Designing a nanobody against 4a-hydroxytetrahydrobiopterin dehydratase

The target is 4a-hydroxytetrahydrobiopterin dehydratase from Alicyclobacillus: MDTPVIEEVLQEWLQEHRDWSRQDKRIRKRFRFKTFPESIQFVNQVAEIAEEHNHHPFIQIDFRVVTLELTSWHARGITVLDLQLADKYDALVED

The starting nanobody, numbered sequentially along its chain, is: QVQLQESGGGLVQAGGSLRLSCAASGSITSNNTTTWYRQAPGKQREWVATMLRGGITVYASSVEGRFTLSRDNAKNTVYLQMNSLKPEDTAVYYCNLFSGGKDYWGQGTQVTVSS

A model of the two together, with the target as the first chain:
């Protein structure tokens, strides 16, 4: 899990995850909530997942909007772990 | 909530094949991320393969070309087909399912590859 995914995998993943965008070596998504407490609850769920995997996103909270940004700085790119965690963060709001 | 049961492990000669199963007590869909890990005695747990959402599969370089993930949603089961097995594939194999905001783990199934 500590090497960047090949470009073909990343492009396939982005096609399946149109709400995620890529900027160079990072993937990013904005999550919108109806209330501020809901946005904070989401952040706490993200934190729990990040601690379990010892891999943490950049988190920005603007009231009811949470922006997550993932990269693997040791690998200098986007790894399977980044995509795996992005999938898990999406599942928190889609289930 | 969700219980996972791995099966299909055993003793096999080098070059042989095994198919591991991970059966879930709840539904498994393309929206679930499923992952296989393995751990040999005295070693850290090693990532083997992941089925990302949308059915995209990614493999560790040590197993790519030899191992294949698949899913049977009707049976709530994910499979790891392991071909061309090597002694270094000897380990306890664990499946992981992310569902309902939580990671679930099976208890593991032993795979032993003799030379």
């Amino acid at each position: 899990m500590d090497t960047p995914v090949i470009e073909e995998v990343l492009q396939e993943w982005l096609q399946e995850h149109r709400d995620w965008s890529r900027q160079d070596k990072r993937i990013r998504k904005r999550f919108r909530f109806k209330t501020f407490p809901e946005s904070i609850q989401f952040v706490n769920q993200v934190a729990e997942i990040a601690e379990e995997h010892n891999h943490h996103p950049f988190i920005q909270i603007d009231f009811r909007v949470v922006t997550l940004e993932l990269t693997s700085w040791h690998a200098r790119g986007i790894t399977v772990l980044d995509l795996q965690l992005a999938d898990k963060y999406d599942a928190l709001v889609e289930d | 909530q969700v219980q996972l049961q791995e099966s299909g492990g055993g003793l096999v000669q080098a070059g042989g094949s095994l198919r591991l199963s991970c059966a879930a007590s709840g539904s498994i869909t393309s929206n679930n991320t499923t992952t296989w890990y393995r751990q040999a005695p005295g070693k850290q747990r090693e990532w083997v393969a992941t089925m990302l959402r949308g059915g995209i599969t990614v493999y560790a370089s040590s197993v790519e070309g030899r191992f294949t993930l698949s899913r049977d949603n009707a049976k709530n089961t994910v499979y790891l087909q392991m071909n061309s097995l090597k002694p270094e594939d000897t380990a306890v194999y664990y499946c992981n399912l992310f569902s309902g905001g939580k990671d679930y783990w099976g208890q593991g199934t032993q795979v032993t590859v003799s030379s």

All structures and binding effects here come from computation, and none has been measured.

The first step is R53F, in the binder's CDR2, and predicted binding holds steady. Arginine lies against the target's D87 and forms salt bridges with D90 and E94. Phenylalanine gives these up and rests on the target's E16 and H17 instead. The new packing may roughly offset the lost charge pairs. The starting design remains the baseline, the best design so far, on which each step is built.

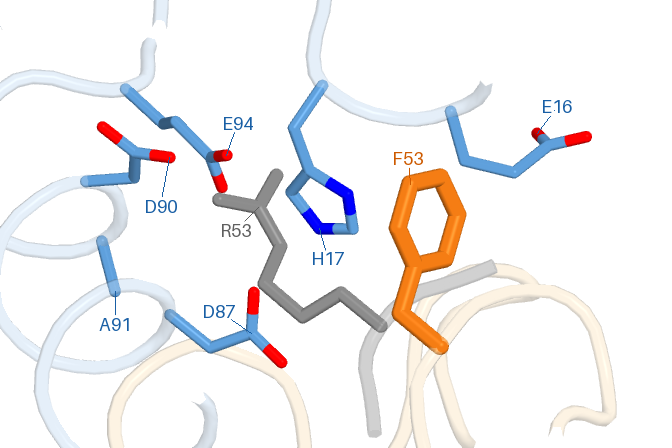
R53F, with the old side chain in gray, the new one in orange and target residues E16, H17, D87, D90, A91 and E94 in blue. These views use one predicted model apiece and draw its polar contacts as dashes; the text follows the consensus of the predictions, so the two can differ.

The binder bearing I56V, also in CDR2, is predicted to perform like the baseline. Isoleucine sits on the target's E12, W13 and E16, along one face of a helix. Valine, a carbon shorter, loses E16 but keeps the other two. A branched, nonpolar side chain against the tryptophan seems to be enough, but with no gain, I56 stays.

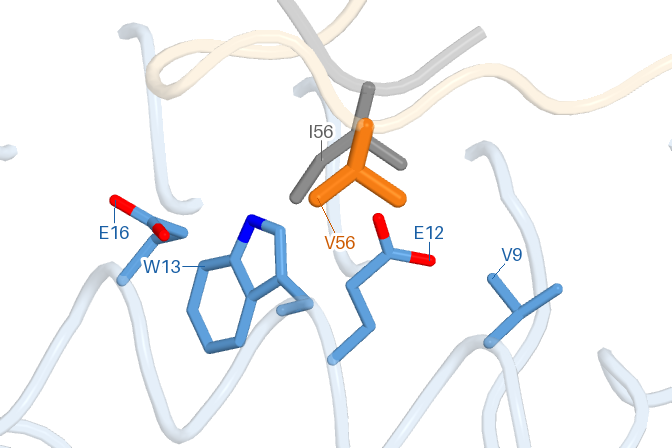
I56V beside target residues V9, E12, W13 and E16.

With G101R in CDR3, modelled target engagement is comparable to the baseline. Glycine only grazes the target's L92, whereas arginine lies across A91 and L92 and hydrogen bonds to their backbone. Several contacts elsewhere come and go, and the added reach brings no net benefit. The mutation is not kept.

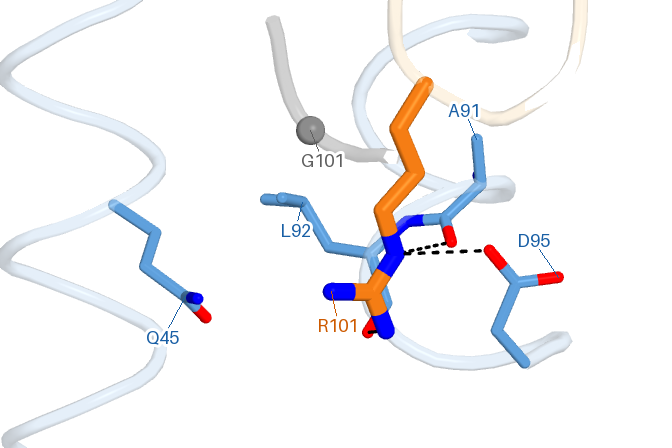
G101R with target residues Q45, A91, L92 and D95.

Here's the takeaway for T33L, in CDR1: predicted binding improves. Threonine hardly reaches the target's Q84 and D87, while leucine settles against both and against K88. These helix residues have polar tips, but the carbon stems beneath offer a surface that a nonpolar side chain can cover. That fit probably explains the gain, which comes even though the binder's R53 loses its salt bridge to the target's D90. T33L joins the baseline.

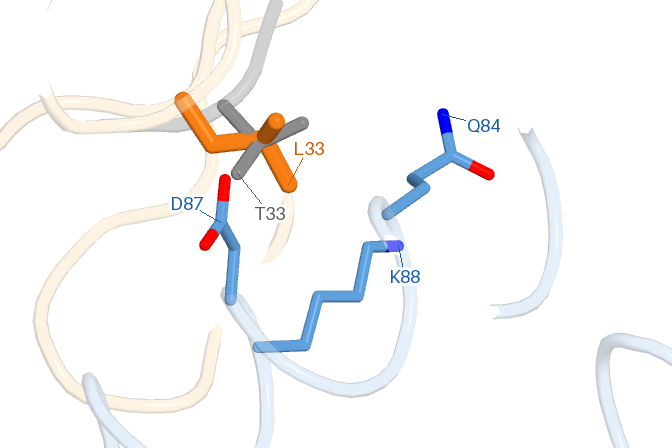
T33L against target residues Q84, D87 and K88.

The binder bearing I56G is predicted to fall far below the baseline. Without a side chain, position 56 loses its hold on the target's E12, W13 and E16 and makes no lasting contact at all. Glycine may also loosen the loop. Trimming one carbon here was tolerated, but removing the whole side chain is not.

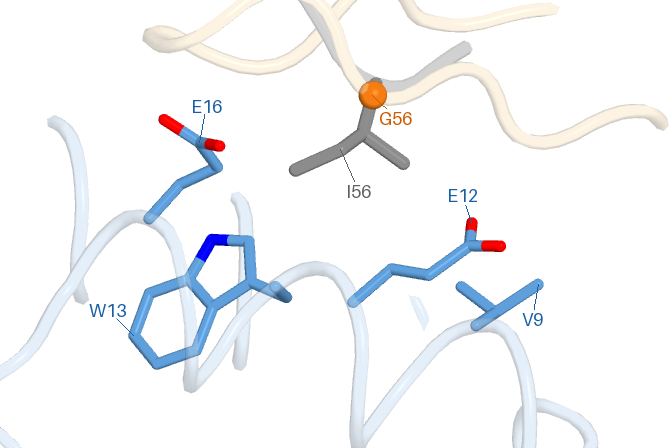
I56G near target residues V9, E12, W13 and E16.

The CDR2 pair L52S/I56E sharply reduces modelled engagement. In the baseline, the binder's L52 nestles among the target's W13, L83, Q84 and D87, and I56 covers W13 too. The variant has no reliable predicted pose, so its contacts can't be read. Making both of these nonpolar residues polar plausibly undoes the patch, though this step can't divide the blame.

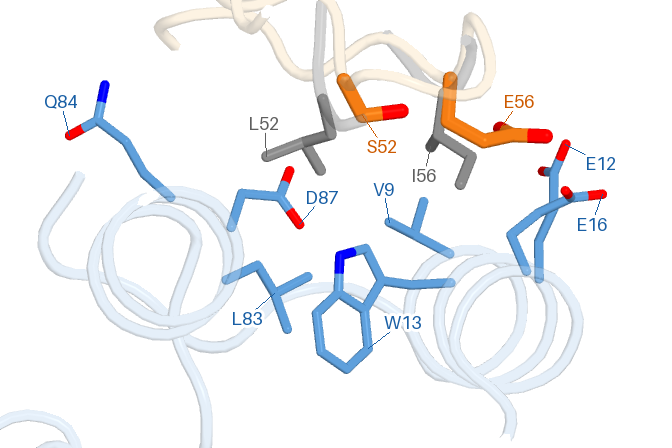
L52S/I56E laid onto the earlier design's pose, with target residues V9, E12, W13, E16, L83, Q84 and D87.

For L52V, the takeaway is that predicted binding deteriorates badly. Leucine bridges two target helices, touching W13 on one and L83, Q84 and D87 on the other. Valine keeps only W13. Since it is still nonpolar, the likely problem is reach: the shortening that position 56 could absorb is costly at 52.

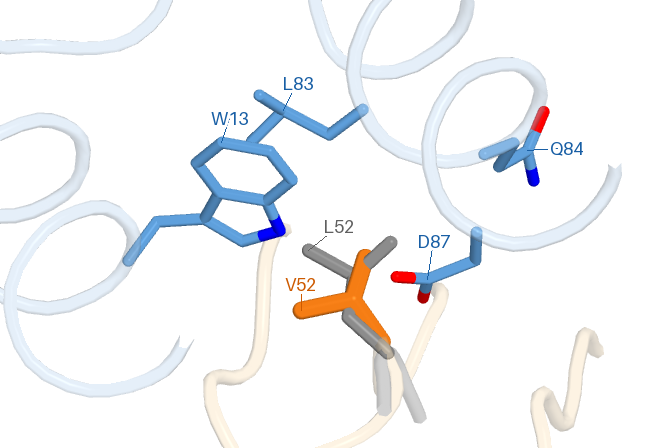
L52V among target residues W13, L83, Q84 and D87.

The binder bearing T50S/G101I, which changes CDR2 and CDR3, is predicted to underperform the baseline. Serine hydrogen bonds to the target's Q84, which threonine only brushed, and isoleucine makes firmer contact with L92 than glycine did. Meanwhile, the binder's L33 loses touch with the target's D87. Both new side chains look useful locally, so the contacts don't readily explain the drop. Neither is kept.

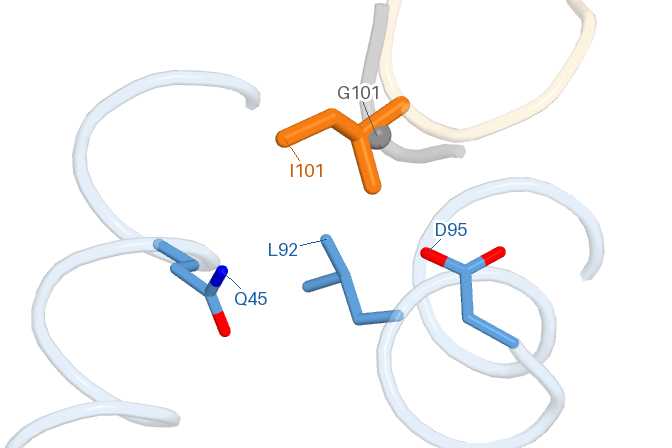
G101I with target residues Q45, L92 and D95.

With L33T/R53H, modelled engagement is greatly reduced. The restored threonine touches only the target's Q84, where leucine also covered D87 and K88. Histidine contacts the target's H17 and D87 but lacks arginine's packing on A91 and its salt bridge to E94. Undoing the helpful leucine probably accounts for some of the loss, with the histidine's share unknown.

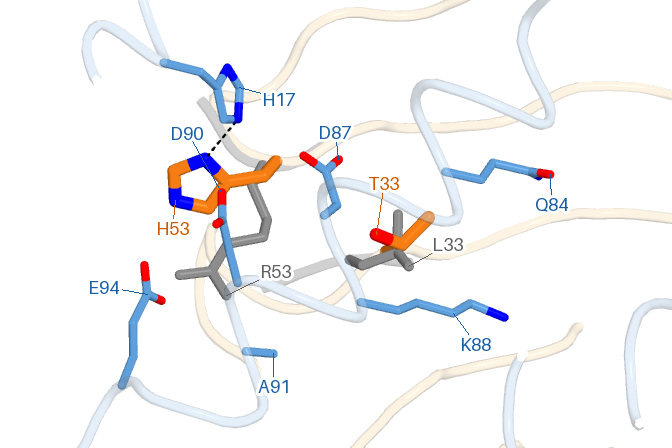
L33T/R53H with target residues H17, Q84, D87, K88, D90, A91 and E94.

The takeaway for R53Q/F98Q, in CDR2 and CDR3, is weaker predicted binding. Glutamine 53 gives up arginine's contacts with the target's D87, A91 and E94 and just skims E16 and H17. Phenylalanine 98 lay on the target's I49, K88 and A91, while its replacement keeps K88 and hydrogen bonds to the Q84 backbone. The whole binder shifts, pulling its L52 away from the target's W13 and Q84. The lost packing may be the cost, but it can't be pinned on either mutation.

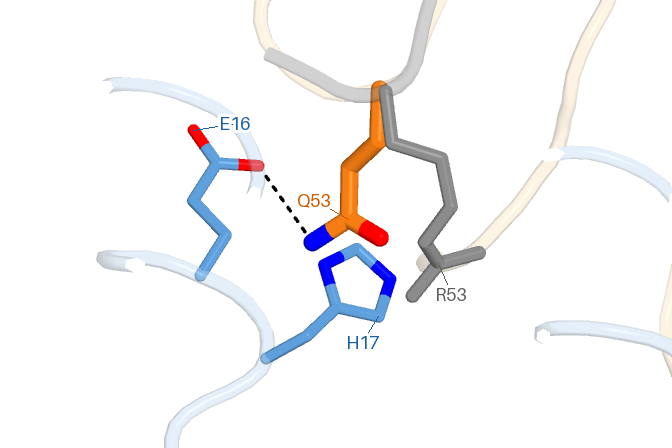
R53Q with target residues E16 and H17, the old binder laid onto the new pose.

The binder bearing V58D/F98Y is predicted to do far worse than the baseline, and no dependable pose emerges. V58, in CDR2, normally rests on the target's V80, a nonpolar neighbour that offers an aspartate's charge nothing. Tyrosine adds a hydroxyl to the ring that sat by the target's I49, K88 and A91. Either change could be responsible.

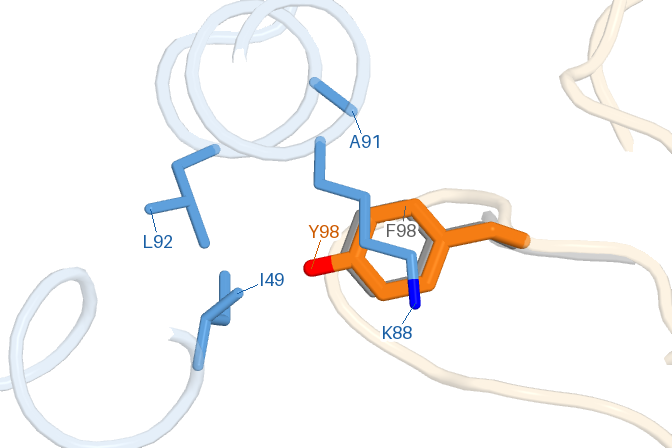
F98Y near target residues I49, K88, A91 and L92.

I56E on its own cuts modelled engagement steeply. Again the binder finds no convincing pose. The isoleucine it replaces lies on the target's W13, flanked by E12 and E16, so glutamate would remove nonpolar cover and put a negative charge between two others. This mutation alone is enough to produce a collapse like that of L52S/I56E, which leaves the effect of L52S unresolved.

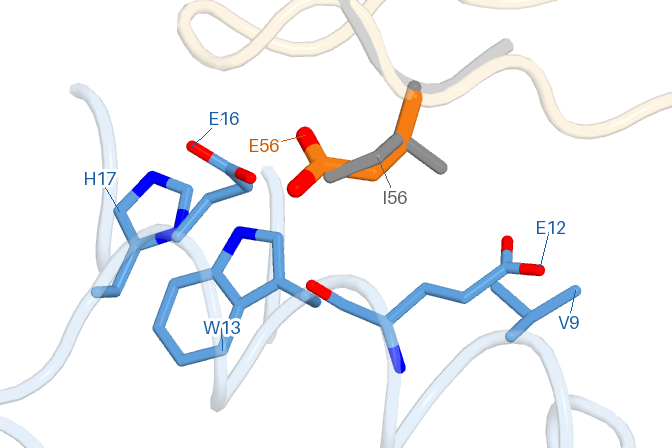
I56E near target residues V9, E12, W13, E16 and H17.

Here's the takeaway for I56Q: predicted binding deteriorates severely. Glutamine still touches the target's E12 and W13 and loses only E16, just as valine did. It carries no charge, so repulsion can't be the whole story at this position. Taken together, the variants suggest that the tryptophan needs a nonpolar partner, and that merely touching it is insufficient.

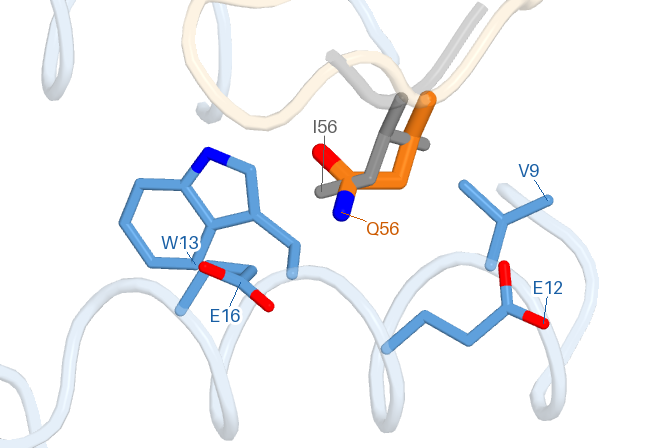
I56Q beside target residues V9, E12, W13 and E16.

The binder bearing L33W is expected to trail the baseline by a wide margin. Tryptophan leaves leucine's site on the target's Q84, D87 and K88 for one on W13, L83 and Q84, and the pose moves. The binder's L52 loses the target's W13, and framework residue W47 comes away from the target's M1 and V80. The large ring appears to take over L52's place at the expense of the surrounding fit.

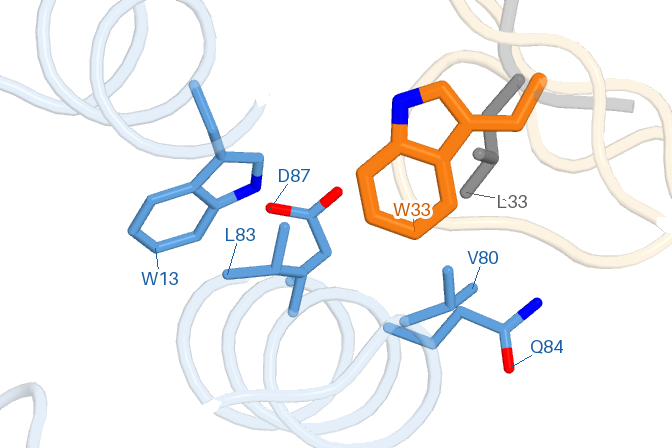
L33W with target residues W13, V80, L83, Q84 and D87, the old binder laid onto the new pose.

With N31R/G101L, in CDR1 and CDR3, modelled engagement improves. Asparagine made no consistent contact, and arginine just reaches the target's E94, where its positive charge is a natural match. Leucine lies on the target's A91 and L92, a nonpolar patch that glycine left mostly open. The binder's T50 also gains a hydrogen bond to the target's Q84, while its F98 loses I49 and A91. Either mutation could be behind the gain, and both enter the baseline.

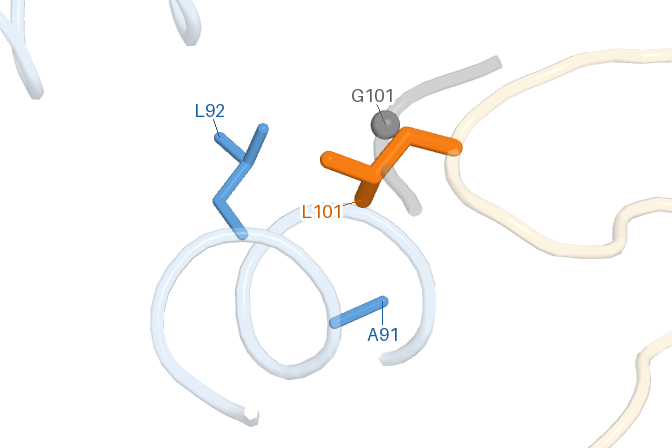
G101L against target residues A91 and L92.

The takeaway for F98W is that predicted binding stays about level. In this baseline, phenylalanine rests only on the target's K88, and tryptophan does the same. Either ring can lie along the lysine's carbon chain, and the larger one finds no additional partner. F98 stays.

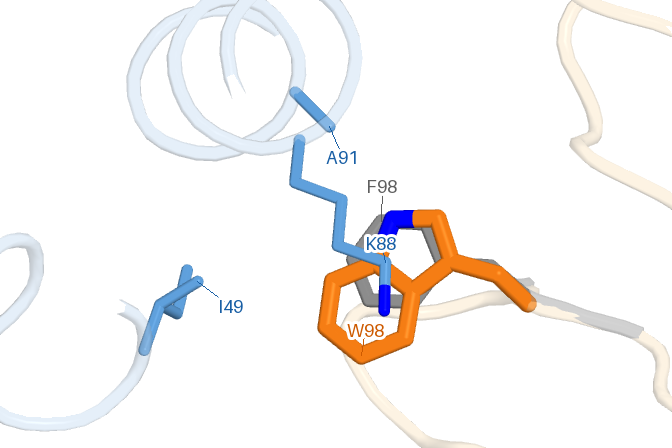
F98W near target residues I49, K88 and A91.

The binder bearing L33D is predicted to underperform the baseline heavily. Aspartate loses leucine's contacts with the target's Q84 and K88 and sits against D87, bringing two negative charges together. The binder's L52 also slips off the target's W13, and its R53 loses hydrogen bonds to D87. Repulsion and reduced nonpolar cover probably both contribute.

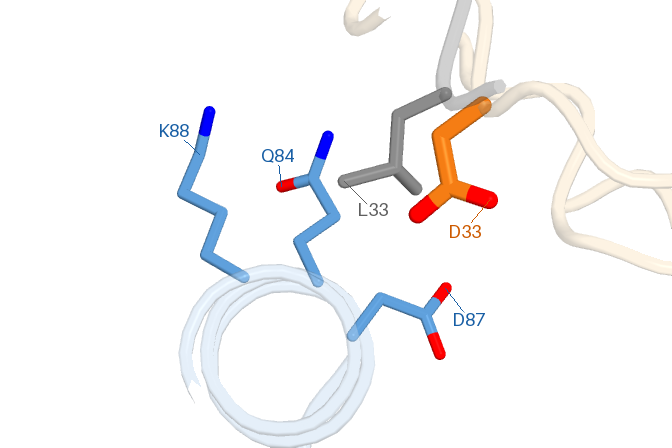
L33D with target residues Q84, D87 and K88.

R53F, tried again on the current baseline, improves modelled engagement. Arginine's salt bridge to the target's E94 goes, but the backbone hydrogen bond from position 53 to D87 survives, and the ring lies on D87 and A91. The binder's F98 regains A91 too. In the first step, this same ring sat on the target's E16 and H17 and brought no gain. The mutations adopted since may favor the new placement, with the binder's R31 perhaps taking over as the partner for E94. R53F is carried forward.

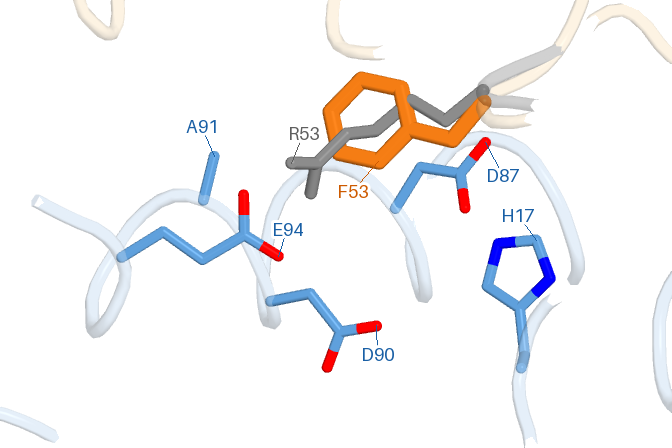
R53F with target residues H17, D87, D90, A91 and E94.

Here's the takeaway for L33H: predicted binding drops a long way. Histidine keeps leucine's contacts with the target's Q84 and K88 and hydrogen bonds to D87, and the binder's R31 gains a salt bridge to D87. However, the binder's L52 loses the target's W13, and its F53 no longer lies on D87 and A91. The new polar bonds apparently don't pay for the disturbed packing, so L33 stays.

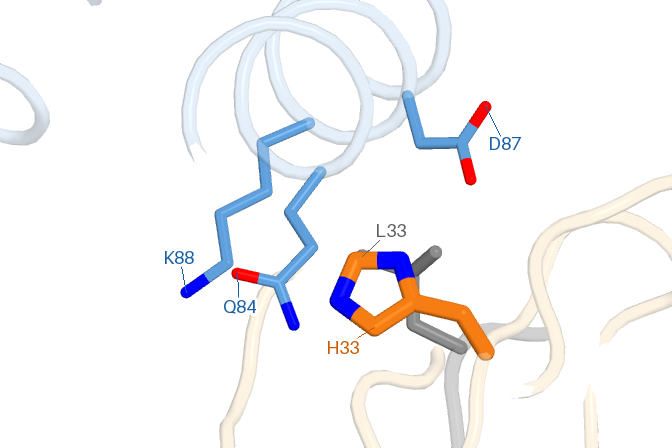
L33H with target residues Q84, D87 and K88.

The best design overall carries N31R/T33L/R53F/G101L. It is predicted to bind far better than the starting nanobody, and its interface is modelled with confidence. Its sequence is: QVQLQESGGGLVQAGGSLRLSCAASGSITSRNLTTWYRQAPGKQREWVATMLFGGITVYASSVEGRFTLSRDNAKNTVYLQMNSLKPEDTAVYYCNLFSGLKDYWGQGTQVTVSS

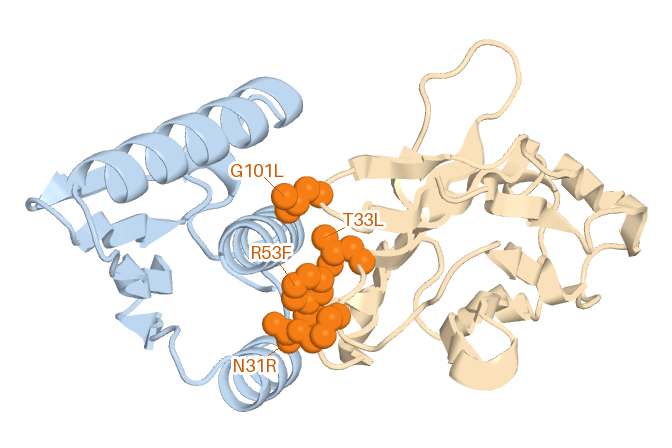
The final complex, with the target in pale blue, the binder in pale orange and the side chains that differ from the start as orange spheres.

For this target, the predictions favor well-fitted nonpolar side chains along two helices, one bearing W13 and the other running from V80 to L92. Binder positions 33, 52 and 56 are the most clearly sensitive. Position 33 does best with leucine across the target's Q84, D87 and K88. Position 52 needs leucine's reach to join W13 with L83 and Q84. Position 56 wants a branched, nonpolar residue on W13, either isoleucine or valine.

Around that core, the predictions favor phenylalanine at binder position 53, on the target's D87 and A91, once the other adopted mutations are present. Phenylalanine or tryptophan serves at 98, against K88. Leucine at 101 covers A91 and L92, and arginine at 31 forms a salt bridge with E94 in the final model, though these two are supported only as a pair. The binder's W47 and V58 cover the target's V80, its T35 and T50 hydrogen bond to Q84, and its D103 pairs with K88, but none of these was changed alone.

The predictions argue against acidic residues at binder positions 33 and 56, next to the target's own acids, and against glycine or glutamine at 56, valine at 52, and tryptophan or histidine at 33. An extra hydrogen bond or salt bridge is no guarantee of progress, especially when it comes with the loss of packing on the target's W13.